# Antibody substitutions against an acetyltransferase domain-containing protein

The target, an acetyltransferase domain-containing protein: MKIIDASLVEIIDRCRELIDSAMSEAGLPNRRAVPDRSIYRILSEGTDSFGLIVEDQGKPIGFASVFVFTHQHSGETFAQNDAIYLAPEYRNTSIGGRLAVLAERKAIEAGAKFFLWDVPEDSPLAKALKKRVQGRKHLLFFKEL

The starting antibody Fv: VH: QVQLTESGPGLVAPSQSLSITCTVSGFSLTKYAVHWVRQPPGKGLEWLVVIRYDGKTYYNSALKSRLSISKDNSKSQVFLKMNSLQTDDTAMYYCARLAVRYYWGQGTTLTVSS VL: DIELTQSPATLSVTPGDSVSLSCRASQSIDIDLHWYQQKSHESPRLLIKYAEVLQSGIPSRFSGSGSGTDFTLSINSVETEDFGMYFCQQTYTSLLTFGGGTKLEIK

In silico complex, binder last:
């Protein structure tokens, strides 16, 4: 297996099936928007946002996308995961933890002082973060209007 | 497009000082550090110094007493100075951005000879 | 300062061979180890960051592994354009260091 540096646009182009699987697994409404490639291109050109692709014998089996942004009131740089996904058959491996460590390393390199992890409460990554991270936890509510 | 370009004197006599300039484009010196690295002919890479976006500097321990680095953010220039040159300071000198995506200049040759 | 020891110093192979290059750190540097290729009269080219992350535009025959003190760069089926120098470099401390290099040459 190989981990490859990628742009946000490269993730959209190479990981379409994984993105569809991730959206289906999350149980999002059937009317949800498809990721907008042109918006991701603009975001990646305007920031140090980045991605990682995990391949098994040339086939994408996972990815991570991370936004890097500057908080306008403090001037501090933040990073936040846009998405992290592994195909189900690869979830009993070290890959998820390696992606999390690499995401934080690349965020530090891009100047981030804080990493905001936005993950489903009951996910394996949420459980791992609860054990590893001594930071503050916040609730995020999604409400359909 | 990101670019780094070194310019320097080429030939310097022993005991004199080196001054070389790295001119950058495509990124801001207020956001990225710039490193200097040298390579003697036929030998490996030796890291010299970094100047960070915030102005903090870190120097190669063996060369610290002879090196200084500064920058002008508005001119997009980084300046390396090395004192008390000897013939074993003969090398290719590179400036580089070693963060996010890595970019190296083409290098400038310094020959220290009488 | 953190010393990086590369071995072998020279590796002679024919195109199509698979090879492994070693870099050993004098202390643990976690995953903060990067690999460069340098061809004659060129600036260094980054291949791998953080021990295992293949950089954009680098051929998939390159891979990296390791953590702590022992790191490996592997080239599966060496091609003629792969001959040259290979350096490892650490960023674990603010005082960056490079390994001495491995020369990959045609047999």
């Amino acid at each position: 297996m190989k981990i490859i540096d990628a742009s946000l646009v490269e993730i959209i182009d190479r990981c379409r099936e994984l993105i569809d699987s991730a959206m289906s697994e999350a149980g999002l409404p059937n009317r949800r928007a498809v990721p907008d490639r042109s918006i991701y291109r603009i975001l990646s050109e305007g920031t140090d946002s980045f991605g990682l692709i995990v391949e098994d014998q040339g086939k994408p089996i996972g990815f991570a996308s991370v936004f890097v942004f500057t908080h306008q009131h403090s001037g501090e740089t933040f990073a936040q995961n846009d998405a992290i996904y592994l195909a189900p058959e690869y979830r009993n491996t070290s890959i998820g933890g390696r992606l999390a460590v690499l995401a934080e390393r690349k965020a530090i390199e891009a100047g981030a002082k804080f990493f905001l992890w936005d993950v489903p409460e009951d996910s394996p990554l949420a459980k791992a973060l609860k054990k590893r991270v001594q930071g503050r936890k916040h609730l995020l509510f999604f409400k359909e209007l | 497009q990101v670019q780094l370009t070194e310019s320097g004197p080429g030939l310097v006599a022993p005991s004199q000082s080196l001054s070389i300039t790295c001119t950058v484009s495509g990124f801001s010196l207020t956001k990225y550090a710039v490193h200097w690295v040298r390579q003697p002919p036929g030998k490996g890479l030796e890291w010299l110094v970094v100047i960070r976006y915030d102005g903090k500097t870190y120097y190669n321990s063996a060369l610290k007493s002879r090196l200084s680095i500064s920058k002008d953010n508005s001119k997009s220039q980084v300046f390396l100075k090395m004192n008390s040159l000897q013939t074993d300071d003969t090398a290719m000198y590179y400036c580089a951005r070693l963060a996010v995506r890595y970019y190296w200049g083409q290098g400038t040759t310094l020959t220290v000879s009488s | 300062d953190i010393e990086l020891t590369q071995s072998p110093a020279t590796l002679s192979v024919t195109p199509g061979d698979s090879v492994s290059l070693s870099c050993r750190a004098s202390q643990s540097i976690d995953i903060d180890l990067h690999w460069y290729q340098q061809k004659s009269h060129e600036s260094p080219r980054l291949l791998i960051k953080y021990a295992e992350v293949l950089q954009s535009g680098i051929p998939s025959r390159f891979s990296g592994s390791g953590s702590g003190t022992d790191f490996t760069l592997s080239i599966n089926s060496v091609e003629t354009e792969d001959f040259g120098m290979y350096f490892c470099q650490q960023t674990y401390t603010s005082l960056l260091t490079f390994g001495g290099g491995t020369k990959l040459e045609i047999k």

The site combines strand residues (Lys2 to Asp5, Asp48 to Phe50, Leu52) with helical ones (Glu10 and a stretch from Arg98 to Ala110). Antibody residues carry H: or L: for the heavy or light chain and are numbered sequentially along each; target residues have no prefix.

Every structure and binding effect here is inferred by computation, not observed. Each variant is built on, and compared with, the incumbent, the best design so far.

1. What happens on changing L:tyrosine 50 to glycine, in CDR-L2? Result: the variant is far less likely to bind, by the model, and has no reliable pose. The tyrosine lies against Leu102, Arg105 and Lys106 and hydrogen-bonds to Glu109. Glycine has no side chain, so it probably leaves this helical surface uncovered.

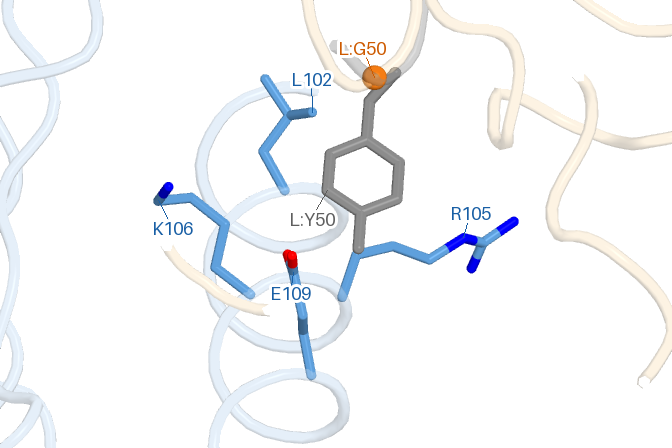
L:tyrosine 50 to glycine, overlaid on the earlier pose by Leu102, Arg105, Lys106 and Glu109, with the old side chain gray, the new orange and the target blue. The close-ups each come from a single predicted structure, whose polar contacts are dashed; the text counts only contacts that most of the models share.

2. How does H:leucine 98 to tyrosine fare in CDR-H3? Result: it is a poorer predicted binder. Both side chains only graze Glu109, so the contacts do not explain the decline.

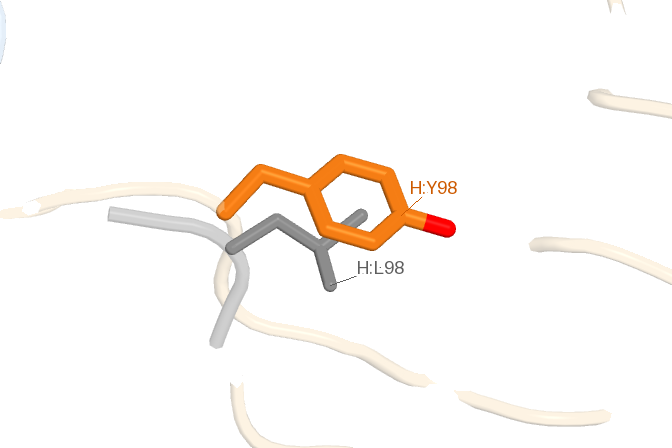
H:leucine 98 to tyrosine, with no target residue near enough to draw.

3. And L:leucine 54 to phenylalanine, in CDR-L2? Result: predicted binding is about unchanged, and the incumbent stays. Either residue rests on Ile4 and makes backbone-to-backbone hydrogen bonds with Ile3 and Asp5. The ring adds packing on Lys2, and the backbone of framework L:Phe62 gains a hydrogen bond to that lysine, without evident benefit.

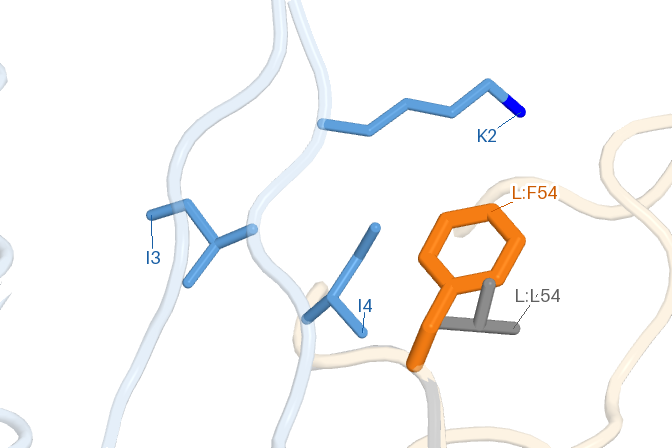
L:leucine 54 to phenylalanine, beside Lys2, Ile3 and Ile4.

4. What comes of pairing H:arginine 101 to histidine, in CDR-H3, with L:valine 53 to tyrosine, in CDR-L2? Result: the pair makes a far poorer predicted binder, which cannot be placed with confidence. The arginine only brushes Asp5, whereas the valine nestles against Ile4, Asp5 and Leu102. A large ring may crowd that space, but neither substitution is tested alone.

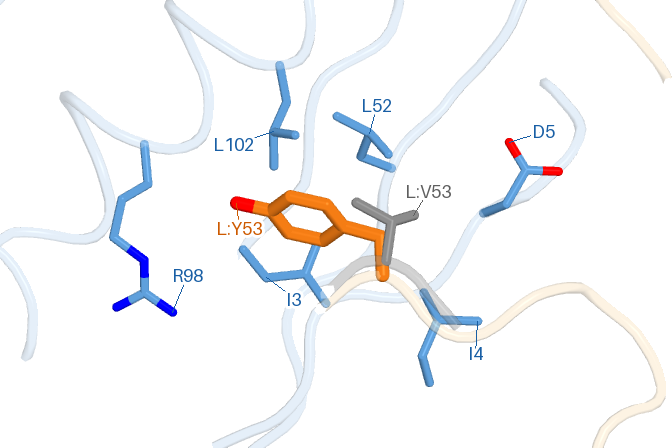
L:valine 53 to tyrosine, overlaid on the earlier pose among Ile3, Ile4, Asp5, Leu52, Arg98 and Leu102.

5. Does H:tyrosine 102 to valine, in CDR-H3, make a difference? Result: the variant is about as likely to bind, by the model, and is not kept. The tyrosine's faint contact with Glu109 disappears, H:Ala99 settles against that glutamate, and framework L:Lys49 no longer sits near the like-charged Lys106. The ring seems dispensable.

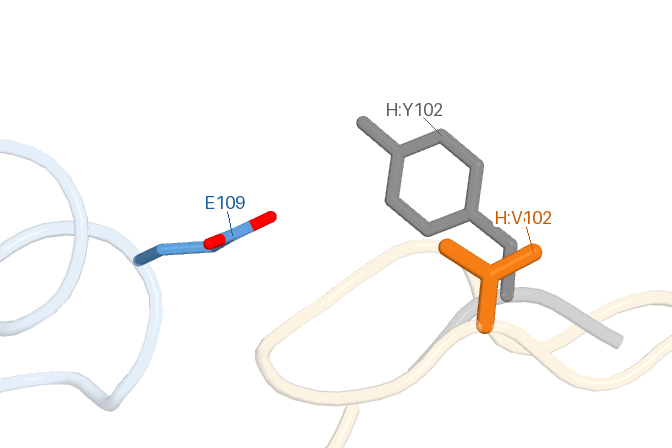
H:tyrosine 102 to valine, near Glu109.

6. What does L:leucine 54 to aspartate do? Result: it gives a better predicted binder, which becomes the incumbent. Aspartate keeps the backbone bonds and the Ile4 contact while packing on Lys2 and forming a salt bridge with it. L:Ser56 gains a hydrogen bond to Glu10, and the L:Phe62 backbone one to Lys2. Since phenylalanine also reaches Lys2 without improvement, the added polar interactions plausibly account for the gain.

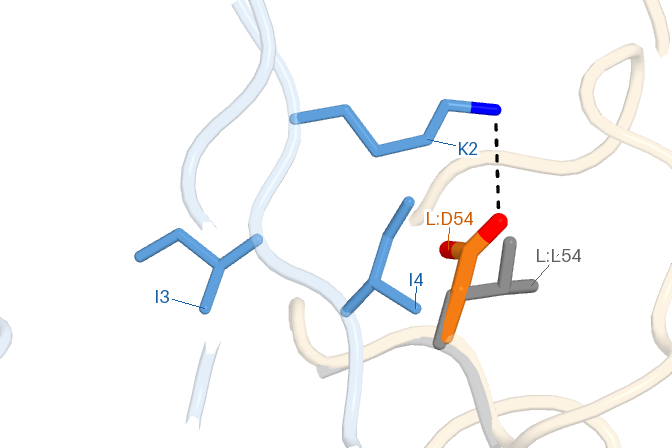
L:leucine 54 to aspartate, beside Lys2, Ile3 and Ile4.

7. What follows from L:isoleucine 31 to leucine, in CDR-L1? Result: binding becomes much less likely, by the model, and no dependable pose emerges. The isoleucine presses on Arg105, while its neighbours L:Asp30 and L:Asp32 form salt bridges with the same arginine. Leucine is the same size but branches farther from the backbone, so shape may be what matters.

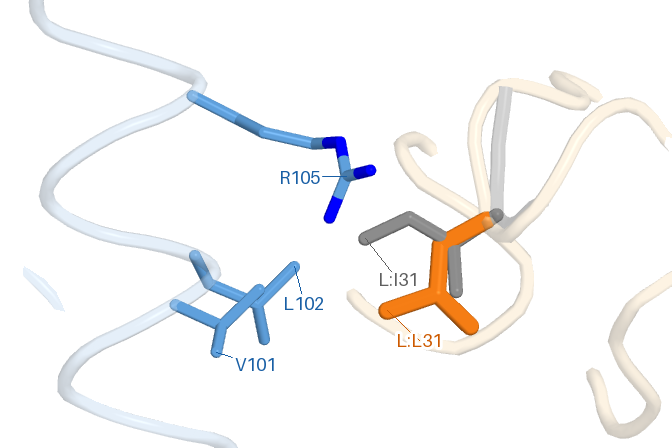
L:isoleucine 31 to leucine, facing Val101, Leu102 and Arg105.

8. How about L:glutamine 55 to isoleucine, in CDR-L2? Result: this is a much poorer predicted binder, with an uncertain placement. The glutamine's marginal contact with Asp5 hardly explains so large a loss. A branched, nonpolar side chain might disturb the adjacent backbone pairing.

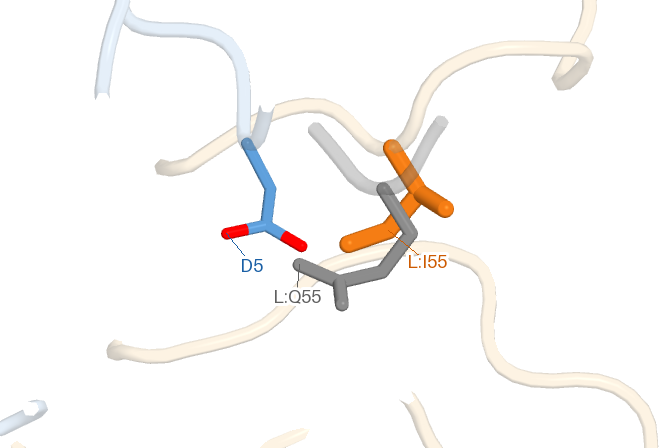
L:glutamine 55 to isoleucine, near Asp5.

9. Where does L:isoleucine 31 to tyrosine lead? Result: the variant is far less likely to bind, by the model, and finds no convincing pose. Both an isomer and a larger aromatic now fare badly here, suggesting that the fit against Arg105 favors isoleucine's particular shape.

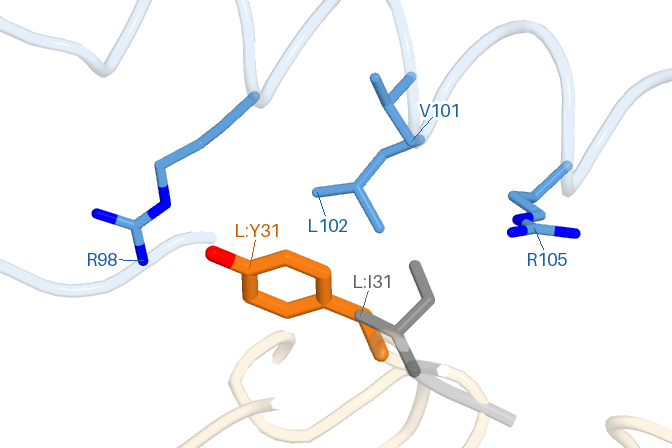
L:isoleucine 31 to tyrosine, facing Arg98, Val101, Leu102 and Arg105.

10. What is the effect of L:glutamate 52 to lysine, in CDR-L2? Result: a far poorer predicted binder emerges, without a trustworthy pose. Glutamate forms a salt bridge with Arg98. Lysine cannot, and would probably repel the arginine.

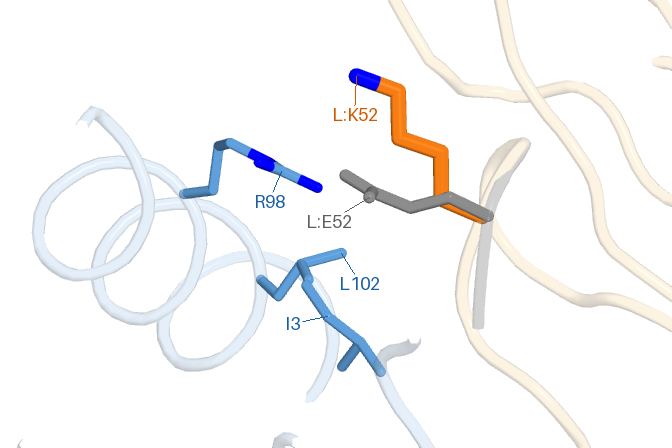
L:glutamate 52 to lysine, overlaid on the earlier pose by Ile3, Arg98 and Leu102.

11. What if L:valine 53 to methionine accompanies L:serine 56 to threonine, both in CDR-L2? Result: by the model, the variant is much less likely to bind, and its position is unresolved. In the incumbent, the valine fits against Ile3, Ile4, Asp5 and Leu102, and the serine hydrogen-bonds to Glu10. Methionine's length or threonine's extra methyl could interfere; their effects cannot be separated.

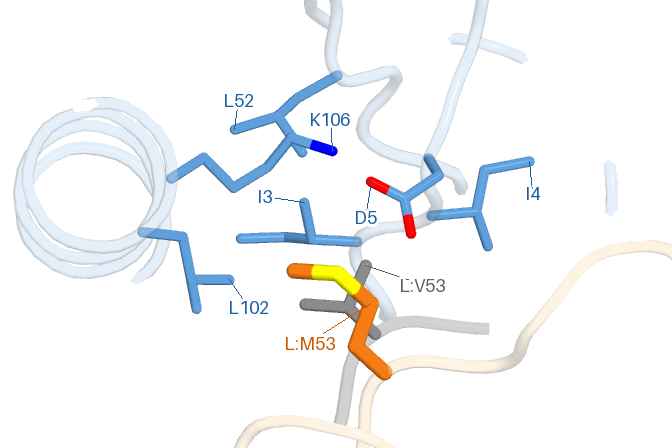
L:valine 53 to methionine, among Ile3, Ile4, Asp5, Leu52, Leu102 and Lys106.

12. How do H:tyrosine 102 to glutamine and L:tyrosine 50 to phenylalanine fare together? Result: predicted binding holds roughly level, and the incumbent remains. The glutamine makes no lasting target contact. Phenylalanine loses the hydrogen bond to Glu109 but still covers Leu102 and Arg105, and adds Lys106. Elsewhere, H:Tyr32 packs on Asp48 and L:Lys49 is no longer close to Lys106. The ring at L:50 appears to matter more than its hydroxyl, though the other changes could mask a cost.

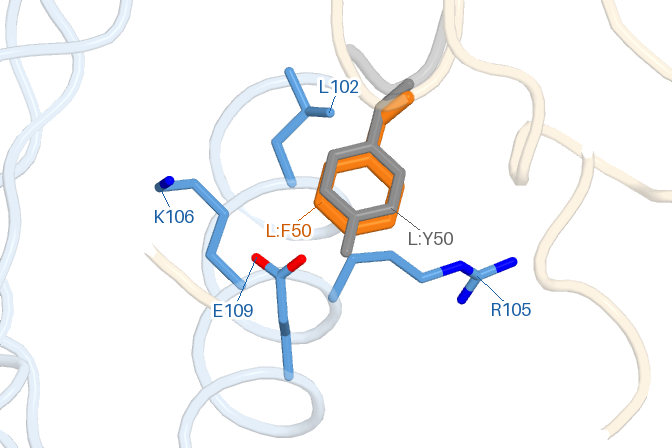
L:tyrosine 50 to phenylalanine, against Leu102, Arg105, Lys106 and Glu109.

13. What about L:glutamate 52 to glycine? Result: the variant is less likely to bind, by the model. The Arg98 salt bridge gives way to a slight touch on Ile3. The loss is smaller than with lysine, consistent with removing an attraction without adding a repulsion.

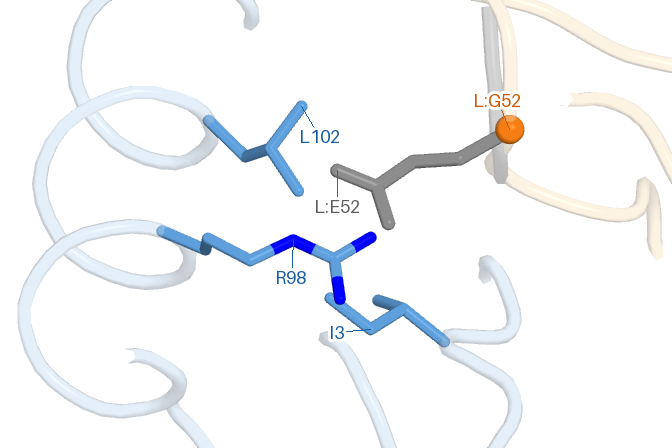
L:glutamate 52 to glycine, by Ile3, Arg98 and Leu102.

14. How does L:tyrosine 50 to arginine turn out? Result: it makes a much poorer predicted binder, with no settled pose. Arginine could in principle pair with Glu109, but it gives up the ring over Leu102 and brings positive charge near Arg105 and Lys106. Alongside glycine and phenylalanine, this points to a preference for an uncharged aromatic.

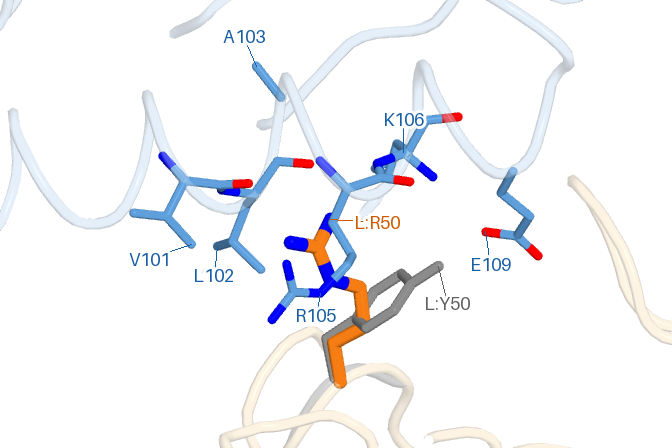
L:tyrosine 50 to arginine, overlaid on the earlier pose by Leu102, Arg105, Lys106 and Glu109.

15. What happens when H:valine 100 to methionine, in CDR-H3, joins L:valine 53 to leucine? Result: the variant is more likely to bind, by the model, and takes over as incumbent. Methionine keeps the packing on Glu109 and Ala110 and reaches Phe50, losing the Asp48 contact and a backbone hydrogen bond to Glu109. Leucine keeps its predecessor's contacts and extends to Leu52 and Lys106. H:Tyr32 loses its hydrogen bond to Asp48, and L:Asp54 its packing on Lys2, though that salt bridge survives. Fuller hydrophobic packing may outweigh these losses, but neither substitution can take sole credit.

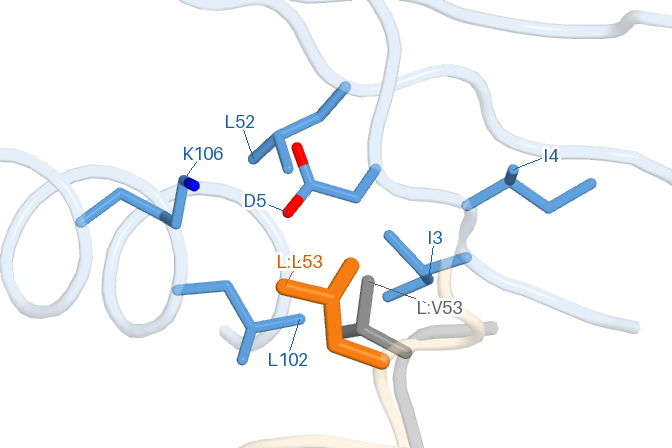
L:valine 53 to leucine, among Ile3, Ile4, Asp5, Leu52, Leu102 and Lys106.

16. And L:aspartate 54 to tyrosine? Result: this is a better predicted binder and becomes the incumbent. Tyrosine trades the Lys2 salt bridge for packing on that lysine, retaining the Ile4 contact and the backbone bonds, while L:Gln55 gains a hydrogen bond to Asp5. Charge at L:54 therefore seems optional. Phenylalanine packs similarly without a gain in the starting design, so the hydroxyl or the changed surroundings may be responsible.

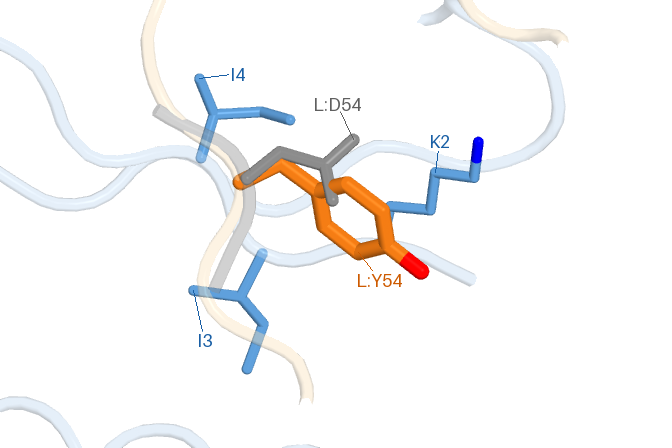
L:aspartate 54 to tyrosine, beside Lys2, Ile3 and Ile4.

The best design overall carries H:Met100, L:Leu53 and L:Tyr54. It is a far better predicted binder than the start, with a confidently modelled interface in which H:Met100 also touches Lys106 and regains the backbone bond to Glu109, and H:Lys31 forms a salt bridge with Asp48.

Its sequences: VH: QVQLTESGPGLVAPSQSLSITCTVSGFSLTKYAVHWVRQPPGKGLEWLVVIRYDGKTYYNSALKSRLSISKDNSKSQVFLKMNSLQTDDTAMYYCARLAMRYYWGQGTTLTVSS VL: DIELTQSPATLSVTPGDSVSLSCRASQSIDIDLHWYQQKSHESPRLLIKYAELYQSGIPSRFSGSGSGTDFTLSINSVETEDFGMYFCQQTYTSLLTFGGGTKLEIK

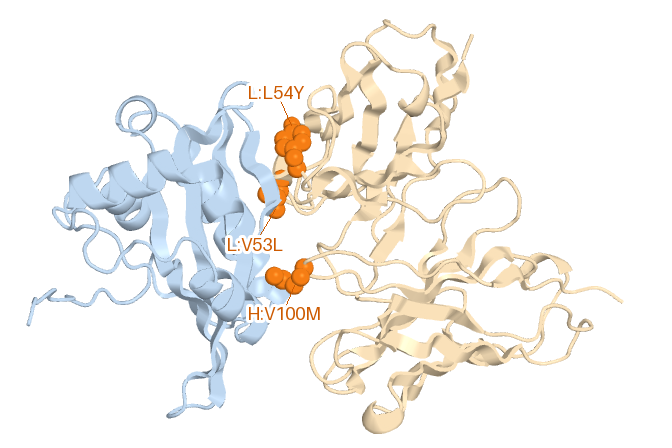
The final complex, with the target pale blue, the binder pale orange and side chains that differ from the start as orange spheres.

What, then, does this target want? The predictions favor an interface carried mainly by CDR-L2. That means an aromatic ring at L:50 over Leu102 and Arg105, glutamate at L:52 opposite Arg98, and a compact aliphatic residue at L:53 between strand and helix. L:54 pairs its backbone with Ile3 and Asp5, and does best with a side chain that engages Lys2 and carries a polar group: tyrosine or aspartate. L:Gln55 and L:Ser56 supply hydrogen bonds to Asp5 and Glu10.

Around that core, the predictions favor L:Ile31 on Arg105, flanked by aspartates, and H:Met100 reaching Phe50, an advantage seen only together with L:Leu53. H:102 tolerates change. They disfavor glycine or positive charge at L:50 and L:52, leucine or tyrosine at L:31, isoleucine at L:55 and tyrosine at H:98. Tyrosine and methionine at L:53 are also suspect, though each is tested only in a pair.